The target was a flavin reductase like domain-containing protein from Alphaproteobacteria, and the sequence used may represent a single domain of it.

Target sequence: MNAMAAPSIAAQVELGLRRLCKTVVVITSWHDGKRWAMTATSLSEFSKDPPSLLICVDKADSLHTPLSAGANFCINILSADQRAVSRRCDEGIRRSARFAEGRWGSGACGSPYLCDGQASFFCDYETHFEHGSHLILIGAVKEVQISGGIDPLVCLDGAYGRATRMPD

The binder was an 84-residue minibinder with this starting sequence: DDDDDDDDEDDEEAKKIVRKQLALLRKLAKDVKDPQKKKAAKYFERQFEYVLKKGKKVSSFSDKFFKVLNLLIKLMQEEIKQRQ

Folding the sequences together gives this model.
């Protein structure tokens, strides 16, 4: 009977996490004269004072290079109509092609940011450390740019979506 | 305000816990050899020192903050034990 064993704990966690609604962000950085970008869904508030954010980055992504070197970075919350930006910045896309979609500006230190996204958090690198397949990255927020009305791109059950306010 | 007074009592209790964790963190940071774990530990030390010196509230740290700190502590303890 054990030939048809239940999925591993890792597989069960993955299935369970499809029920977790997550906001889609793109992490951007300027390092060694190059622009870097990666789509992520792991943004978390970390500290309110001083304002700090946490994000988990897959160690296999090319963004690992600037972040493990301590480069500053920007976290960009995407608008619901920016799925193309998300797909362009996903794993499997070569680094230089990741900026082909979206309107990108340059921040004060050269960090790219998404001009027409929901919000961009310009972070100084504070620290990171590795656990398992991921790098846990902490940044201190130095500047925030917010645009438009609240309409973020989300990911739920492996598909893109948007948030809808429940009726009162 | 009365709400501020209650927060101050809770915050003082939380700061006792923070002082204990800071002492542990300083000890582990001295013993660990991995430069990145040492740098990460120093980040958490600075955050605790900021709260304690500036009279800020411990509640400014998220639950995630403490969960990540506890993971780092575990990883530092594992490294030190493996070298023994």
């Amino acid at each position: 009977m054990n030939a048809m064993a239940a999925p591993s704990i890792a597989a069960q966690v993955e299935l369970g996490l499809r029920r977790l609604c997550k906001t889609v962000v793109v992490i951007t950085s300027w390092h060694d004269g190059k622009r870097w970008a990666m789509t992520a869904t792991s943004l978390s508030e970390f500290s309110k004072d001083p304002p700090s954010l946490l994000i988990c980055v897959d160690k296999a992504d090319s963004l690992h290079t600037p972040l493990s070197a301590g480069a500053n970075f920007c976290i960009n919350i995407l608008s619901a109509d920016q799925r193309a930006v998300s797909r362009r910045c996903d794993e499997g896309i070569r680094r230089s092609a990741r900026f082909a979609e979206g309107r990108w500006g340059s921040g004060a230190c050269g960090s790219p940011y998404l001009c027409d996204g929901q919000a961009s958090f310009f972070c100084d690198y504070e620290t990171h450390f590795e656990h398992g397949s991921h790098l846990i990255l902490i940044g201190a927020v130095k500047e925030v740019q917010i645009s438009g009305g609240i309409d973020p791109l989300v990911c739920l059950d492996g598909a893109y979506g948007r948030a809808t306010r429940m009726p009162d | 305000d009365d709400d501020d007074d209650d927060d101050d009592e809770d915050d003082e209790e939380a700061k006792k816990i923070v002082r204990k964790q800071l002492a542990l963190l300083r000890k582990l940071a001295k013993d660990v050899k991995d430069p990145q774990k040492k740098k990460a530990a120093k980040y958490f030390e600075r955050q605790f020192e900021y709260v304690l010196k500036k009279g800020k509230k411990v509640s400014s740290f998220s639950d995630k903050f403490f969960k990540v700190l506890n993971l780092l502590i575990k990883l530092m303890q594992e490294e030190i034990k493996q070298r023994q």

The site lay mainly on the target's β-strands, which presented the aromatic rings of F46 and F129, and extended into a loop carrying K48 and D49. The binder covered it with helix 2, helix 3 and the loop between them. All structures here were predicted, and every binding outcome was computed from them rather than measured. Each mutant carried one swap in the binder and was compared with the current lead, initially the starting design.

## Mutant 1: K42R

The first swap replaced lysine with arginine in helix 2, where K42 had no consistent contact with the target. The K42R variant showed no gain and no loss in predicted binding. R42 also stayed out of the interface, although binder V68 picked up a contact with target L54. Exchanging one positive side chain for another probably mattered little here, and the starting design remained the current lead.

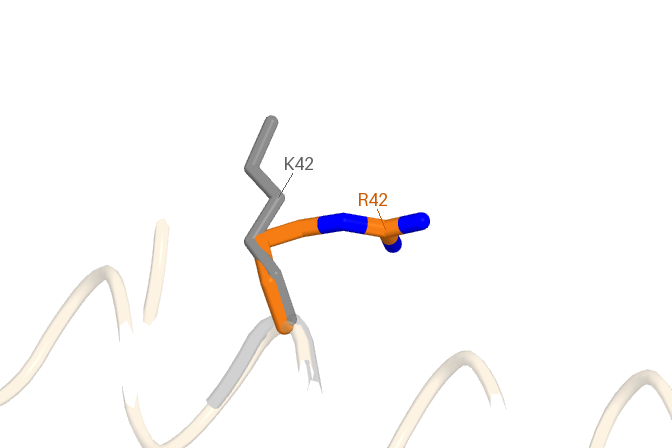
The K42R swap, with the old side chain gray and the new one orange; target residues, blue in other close-ups, are too distant to appear. These views use one predicted model apiece and draw its polar contacts as dashes; some don't hold up in repeat predictions, and the text doesn't count them.

## Mutant 2: K64A

Binder K64, in helix 3, only grazed target S44, E45, F46 and L54. The binder bearing K64A was predicted to stick to the target better than the current lead. A64 made equally light contact, but binder S62 gained a hydrogen bond to the backbone of target E45, and binder V68 reached target I136. Removing a long, flexible side chain may have let its neighbours settle against the strands. K64A was carried forward.

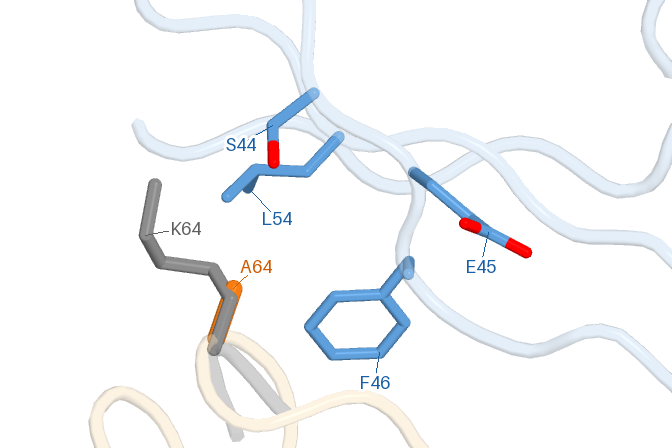
The K64A swap beside target S44, E45, F46 and L54.

## Mutant 3: F44M

The ring of binder F44, in helix 2, rested against target F46. With F44M introduced, the predicted affinity fell sharply. The mutant could not be placed reliably on the target, so its contacts were unknown. Methionine is hydrophobic but flexible, and it probably could not replace the flat, rigid surface of phenylalanine. F44 was retained.

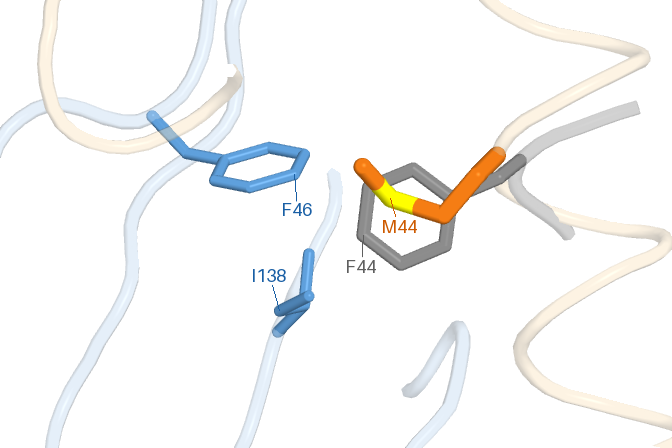
The F44M swap with target F46 and I138.

## Mutant 4: F65W

Binder F65 met the same target ring, F46, from helix 3. The computed binding call for F65W was a loss. W65 still lay against F46, but binder L72 lost its contact with target F129. The larger indole may have shifted the helix, suggesting that size mattered as well as aromatic character. The swap was discarded.

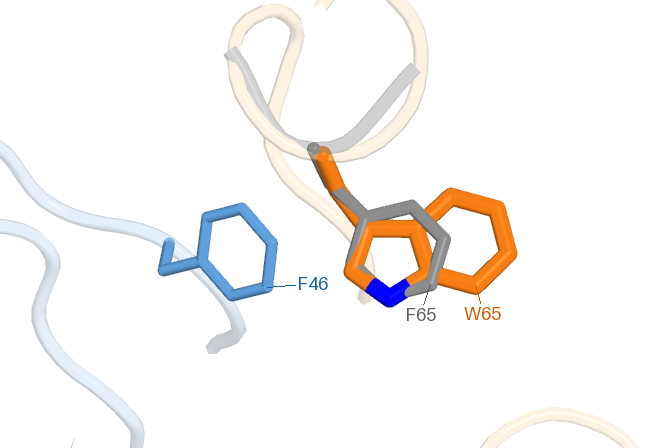
The F65W swap next to target F46.

## Mutant 5: K37F

Binder K37, in helix 2, had no lasting contact with the target. Predicted affinity for K37F was classed as improved. The new ring packed against target F129, and binder L75 gained a contact with target H131. Binder Q36 gave up its packing and backbone hydrogen bond with target H128 and bonded to the backbone of target E130. The gain plausibly came from covering more of the nonpolar F129 ring. K37F joined K64A in the current lead.

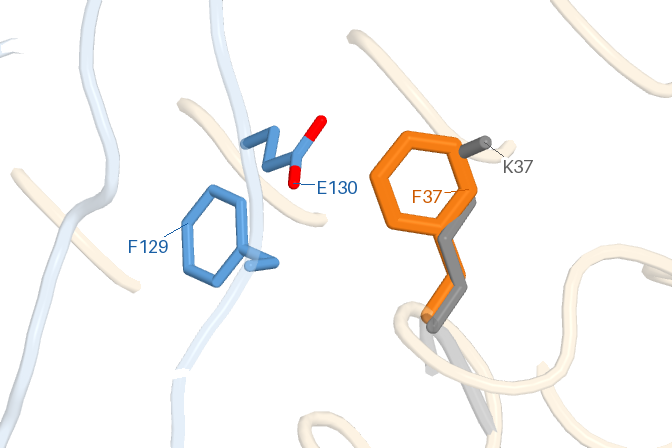
The K37F swap with target F129 and E130.

## Mutant 6: F65Q

This swap put glutamine in place of binder F65, the helix 3 partner of target F46. The F65Q variant was one to drop, as it was predicted to bind far worse. No dependable model of the complex emerged. A polar amide is a poor substitute for a ring in a hydrophobic contact, and together with F65W the result suggested a need for a nonpolar side chain of about phenylalanine's size.

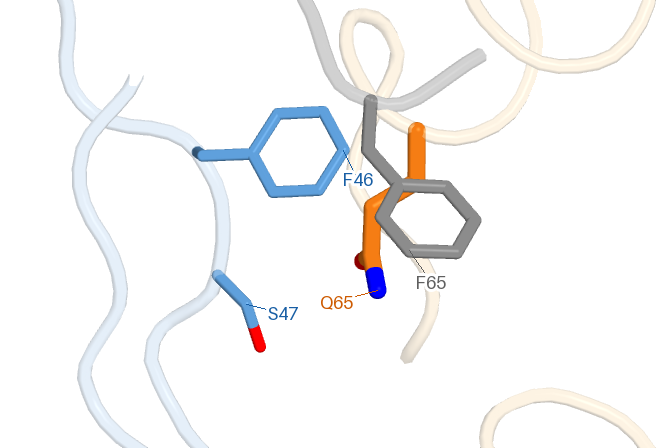
The F65Q swap with target F46 and S47.

## Mutant 7: A40Y

The methyl group of binder A40, in helix 2, sat against target F129. The binder bearing A40Y was expected to hold the target far more weakly than the current lead. Y40 touched F129 and hydrogen-bonded to the backbone of target E130, while binder Y43 gained a bond to target E126. However, binder Q36 lost its own bond to E130, and binder F37 and V68 parted from target F129 and F46, respectively. The bulky ring probably disrupted a close fit, costing more than its new bonds returned. Alanine stayed.

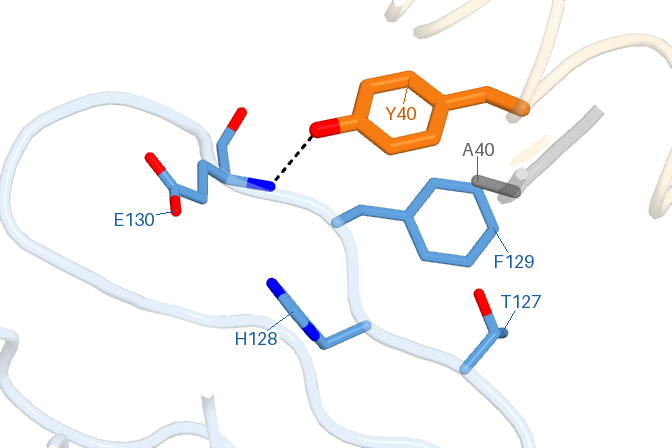
The A40Y swap alongside target T127, H128, F129 and E130.

## Mutant 8: S62I

Binder S62, in the connecting loop, hydrogen-bonded through its hydroxyl to the backbone of target E45 and F46. It also packed against F46 and shared a backbone-to-backbone bond with it. With S62I introduced, the modelled affinity fell steeply. I62 kept the backbone-to-backbone bond and touched target E45, F46 and K48, but the hydroxyl bonds were gone, as was the bond from binder Q36 to target E130. Nonpolar bulk apparently could not compensate, and the swap was rejected.

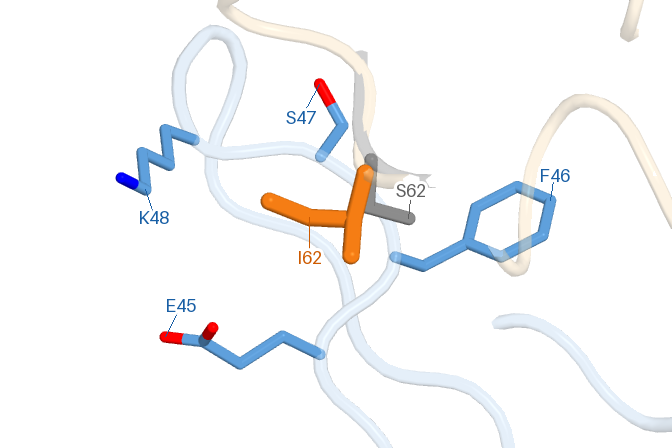
The S62I swap with target E45, F46, S47 and K48.

## Mutant 9: L75F

Binder L75, in helix 3, lay against target F129 and H131. Computed affinity for L75F was severely compromised. F75 reached the same partners, yet binder Q36 lost its bond to target E130, binder F37 left target F129, and binder V68 left target L54. The ring may have crowded the cluster around F129 and displaced both helices. Leucine was kept.

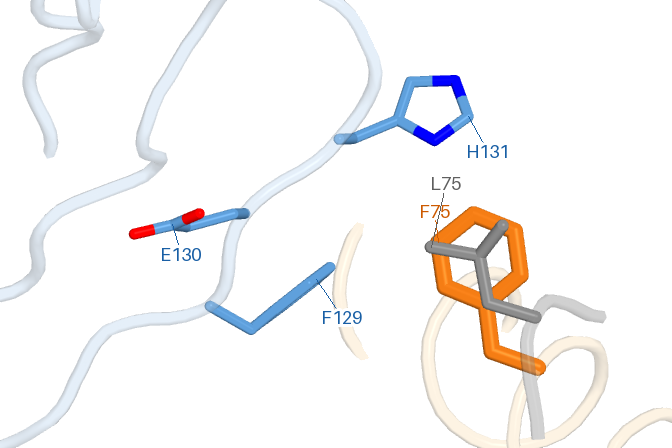
The L75F swap near target F129, E130 and H131.

## Mutant 10: S60V

In the binder's loop, S60 used its backbone to hydrogen-bond with target S47 and the backbone of target K48, and it also touched target D49. The S60V variant was a keeper, predicted to bind the target better. V60 preserved the K48 bond and the D49 contact but lost the S47 bond, so the contacts did not explain the gain. One possibility was that a compact, β-branched side chain steadied the loop. S60V entered the current lead alongside K37F and K64A.

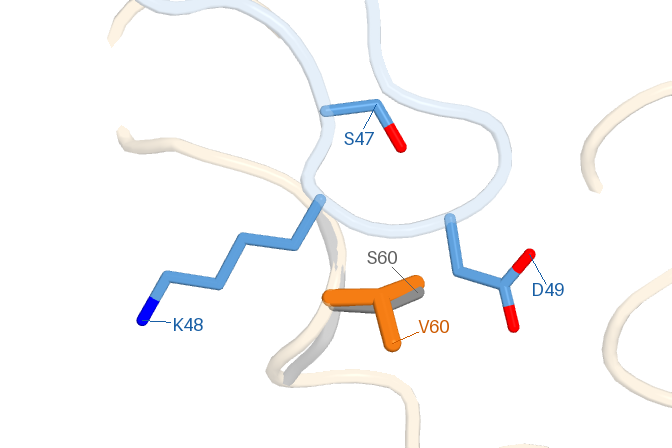
The S60V swap with target S47, K48 and D49.

## Mutant 11: D2G

Binder D2 lay in the acidic N-terminal tail and made no regular contact with the target. The binder bearing D2G was predicted to stick about as well as the current lead. G2 found no partner either, so the position probably had little bearing on the interface. The swap was not adopted.

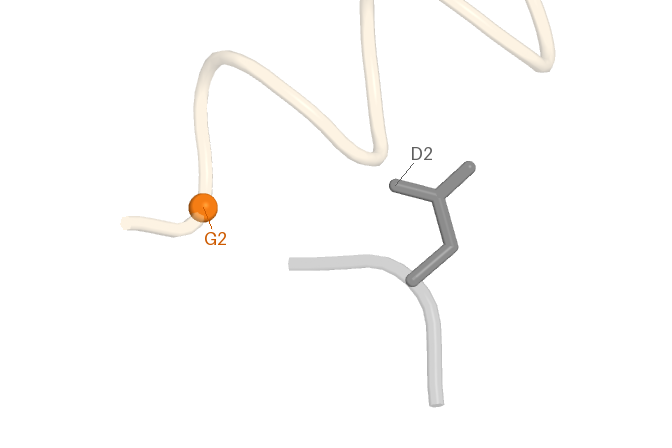
The D2G swap, with the old binder laid onto the new pose and no target residue near enough to draw.

## Mutant 12: S62A

This swap removed the hydroxyl through which binder S62 bonded to the backbone of target E45 and F46. With S62A in the loop, the computed affinity fell. A62 touched both residues and kept the backbone-to-backbone bond with F46, but could form no side-chain hydrogen bonds. The hydroxyl therefore seemed valuable in itself, and the larger penalty for isoleucine may have reflected added crowding. Serine remained.

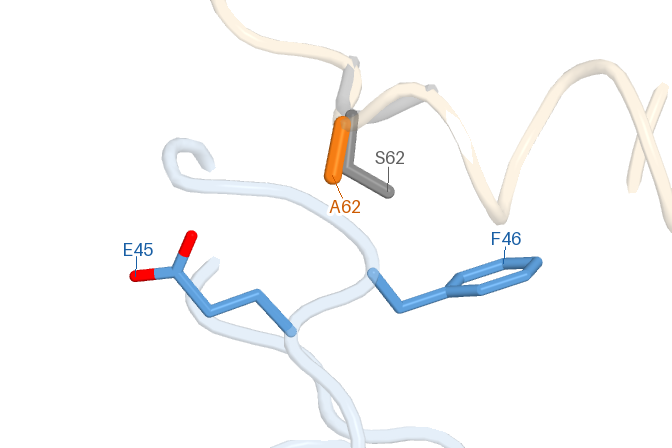
The S62A swap beside target E45 and F46.

## Mutant 13: L72V

Binder L72 contacted target F129 from helix 3. The predicted binding call for L72V was a large loss. V72 still touched F129, but binder F37 no longer did, and a new salt bridge from binder R46 to target E126 did not make up the difference. Valine is shorter than leucine and less suited to helices, so it may have loosened the packing around F129. The current lead stood.

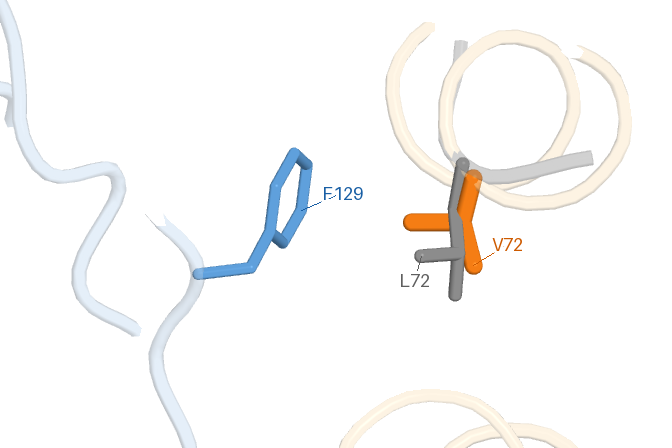
The L72V swap with target F129.

## Mutant 14: K56Y

Binder K56, in the connecting loop, lay against target D49 and formed a salt bridge with it. Modelled affinity for K56Y was heavily compromised. Y56 still touched D49 but offered no positive charge. Binder Y50 also lost its hydrogen bond to D49, and binder Q36 lost its packing on target F129 and its bond to target E130. The charge pair had probably helped to position the binder as a whole, and lysine was retained.

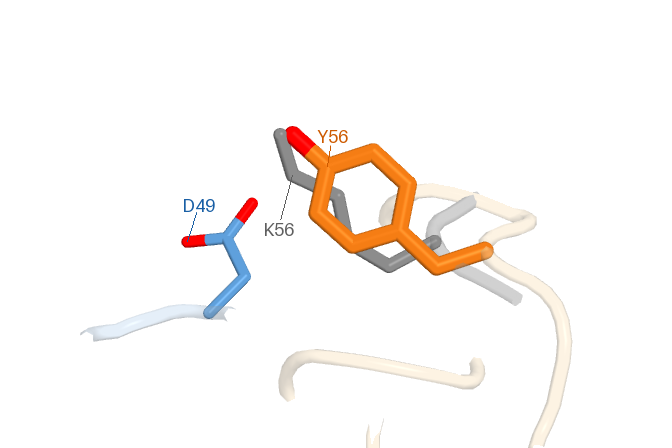
The K56Y swap next to target D49.

## Mutant 15: V60F

Binder V60 touched target D49 from the loop and shared a backbone hydrogen bond with target K48. With V60F introduced, the predicted affinity fell markedly. F60 kept both interactions and added packing against K48, so the contacts gave no clear cause. A large ring may have strained a loop that accommodated valine well. The swap was dropped.

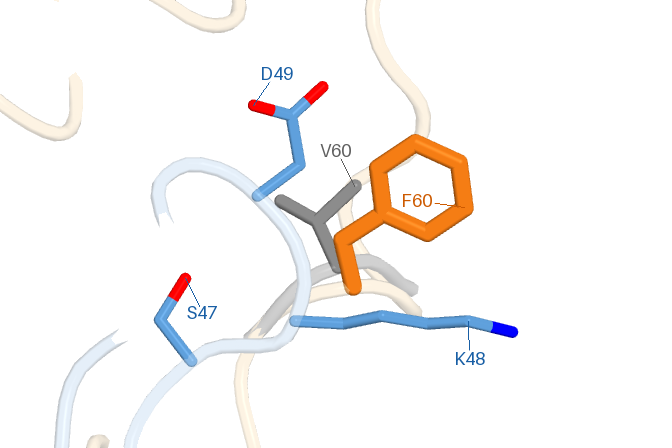
The V60F swap with target S47, K48 and D49.

## The final design and the target's preferences

The best design combined K37F, S60V and K64A. It was predicted to bind far better than the starting design, and its interface was modelled with confidence.

Final sequence: DDDDDDDDEDDEEAKKIVRKQLALLRKLAKDVKDPQFKKAAKYFERQFEYVLKKGKKVSVFSDAFFKVLNLLIKLMQEEIKQRQ

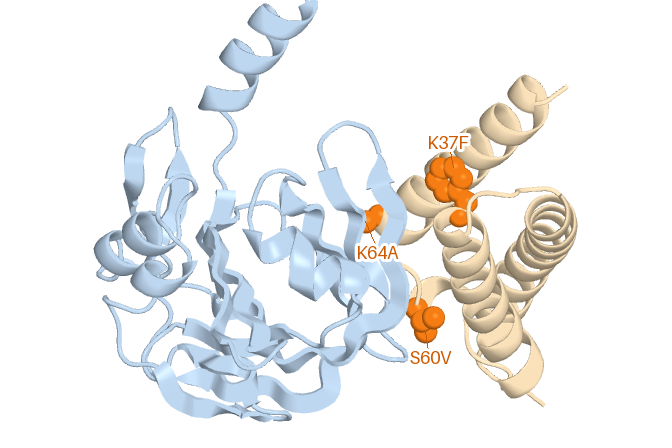
The final complex, with the target pale blue, the binder pale orange and the side chains changed by K37F, S60V and K64A as orange spheres.

The predictions favored closely fitted hydrophobic surfaces around target F46 and F129. At F46, they preferred phenylalanine at binder positions 44 and 65, accompanied by Y43 and V68, which were not varied. Around F129, they favored a ring at binder position 37, a small alanine at 40 and leucines at 72 and 75. In the binder's loop, the preferred side chains were a positive lysine at 56 for target D49, a compact valine at 60, and a serine at 62 whose hydroxyl reached the target backbone. Nearby, alanine suited position 64 better than lysine.

The changes to avoid, by these predictions, were extra aromatic bulk at binder positions 40, 60, 65 and 75, removal of the rings at 44 and 65, shortening of L72, and loss of the charge at 56 or the hydroxyl at 62.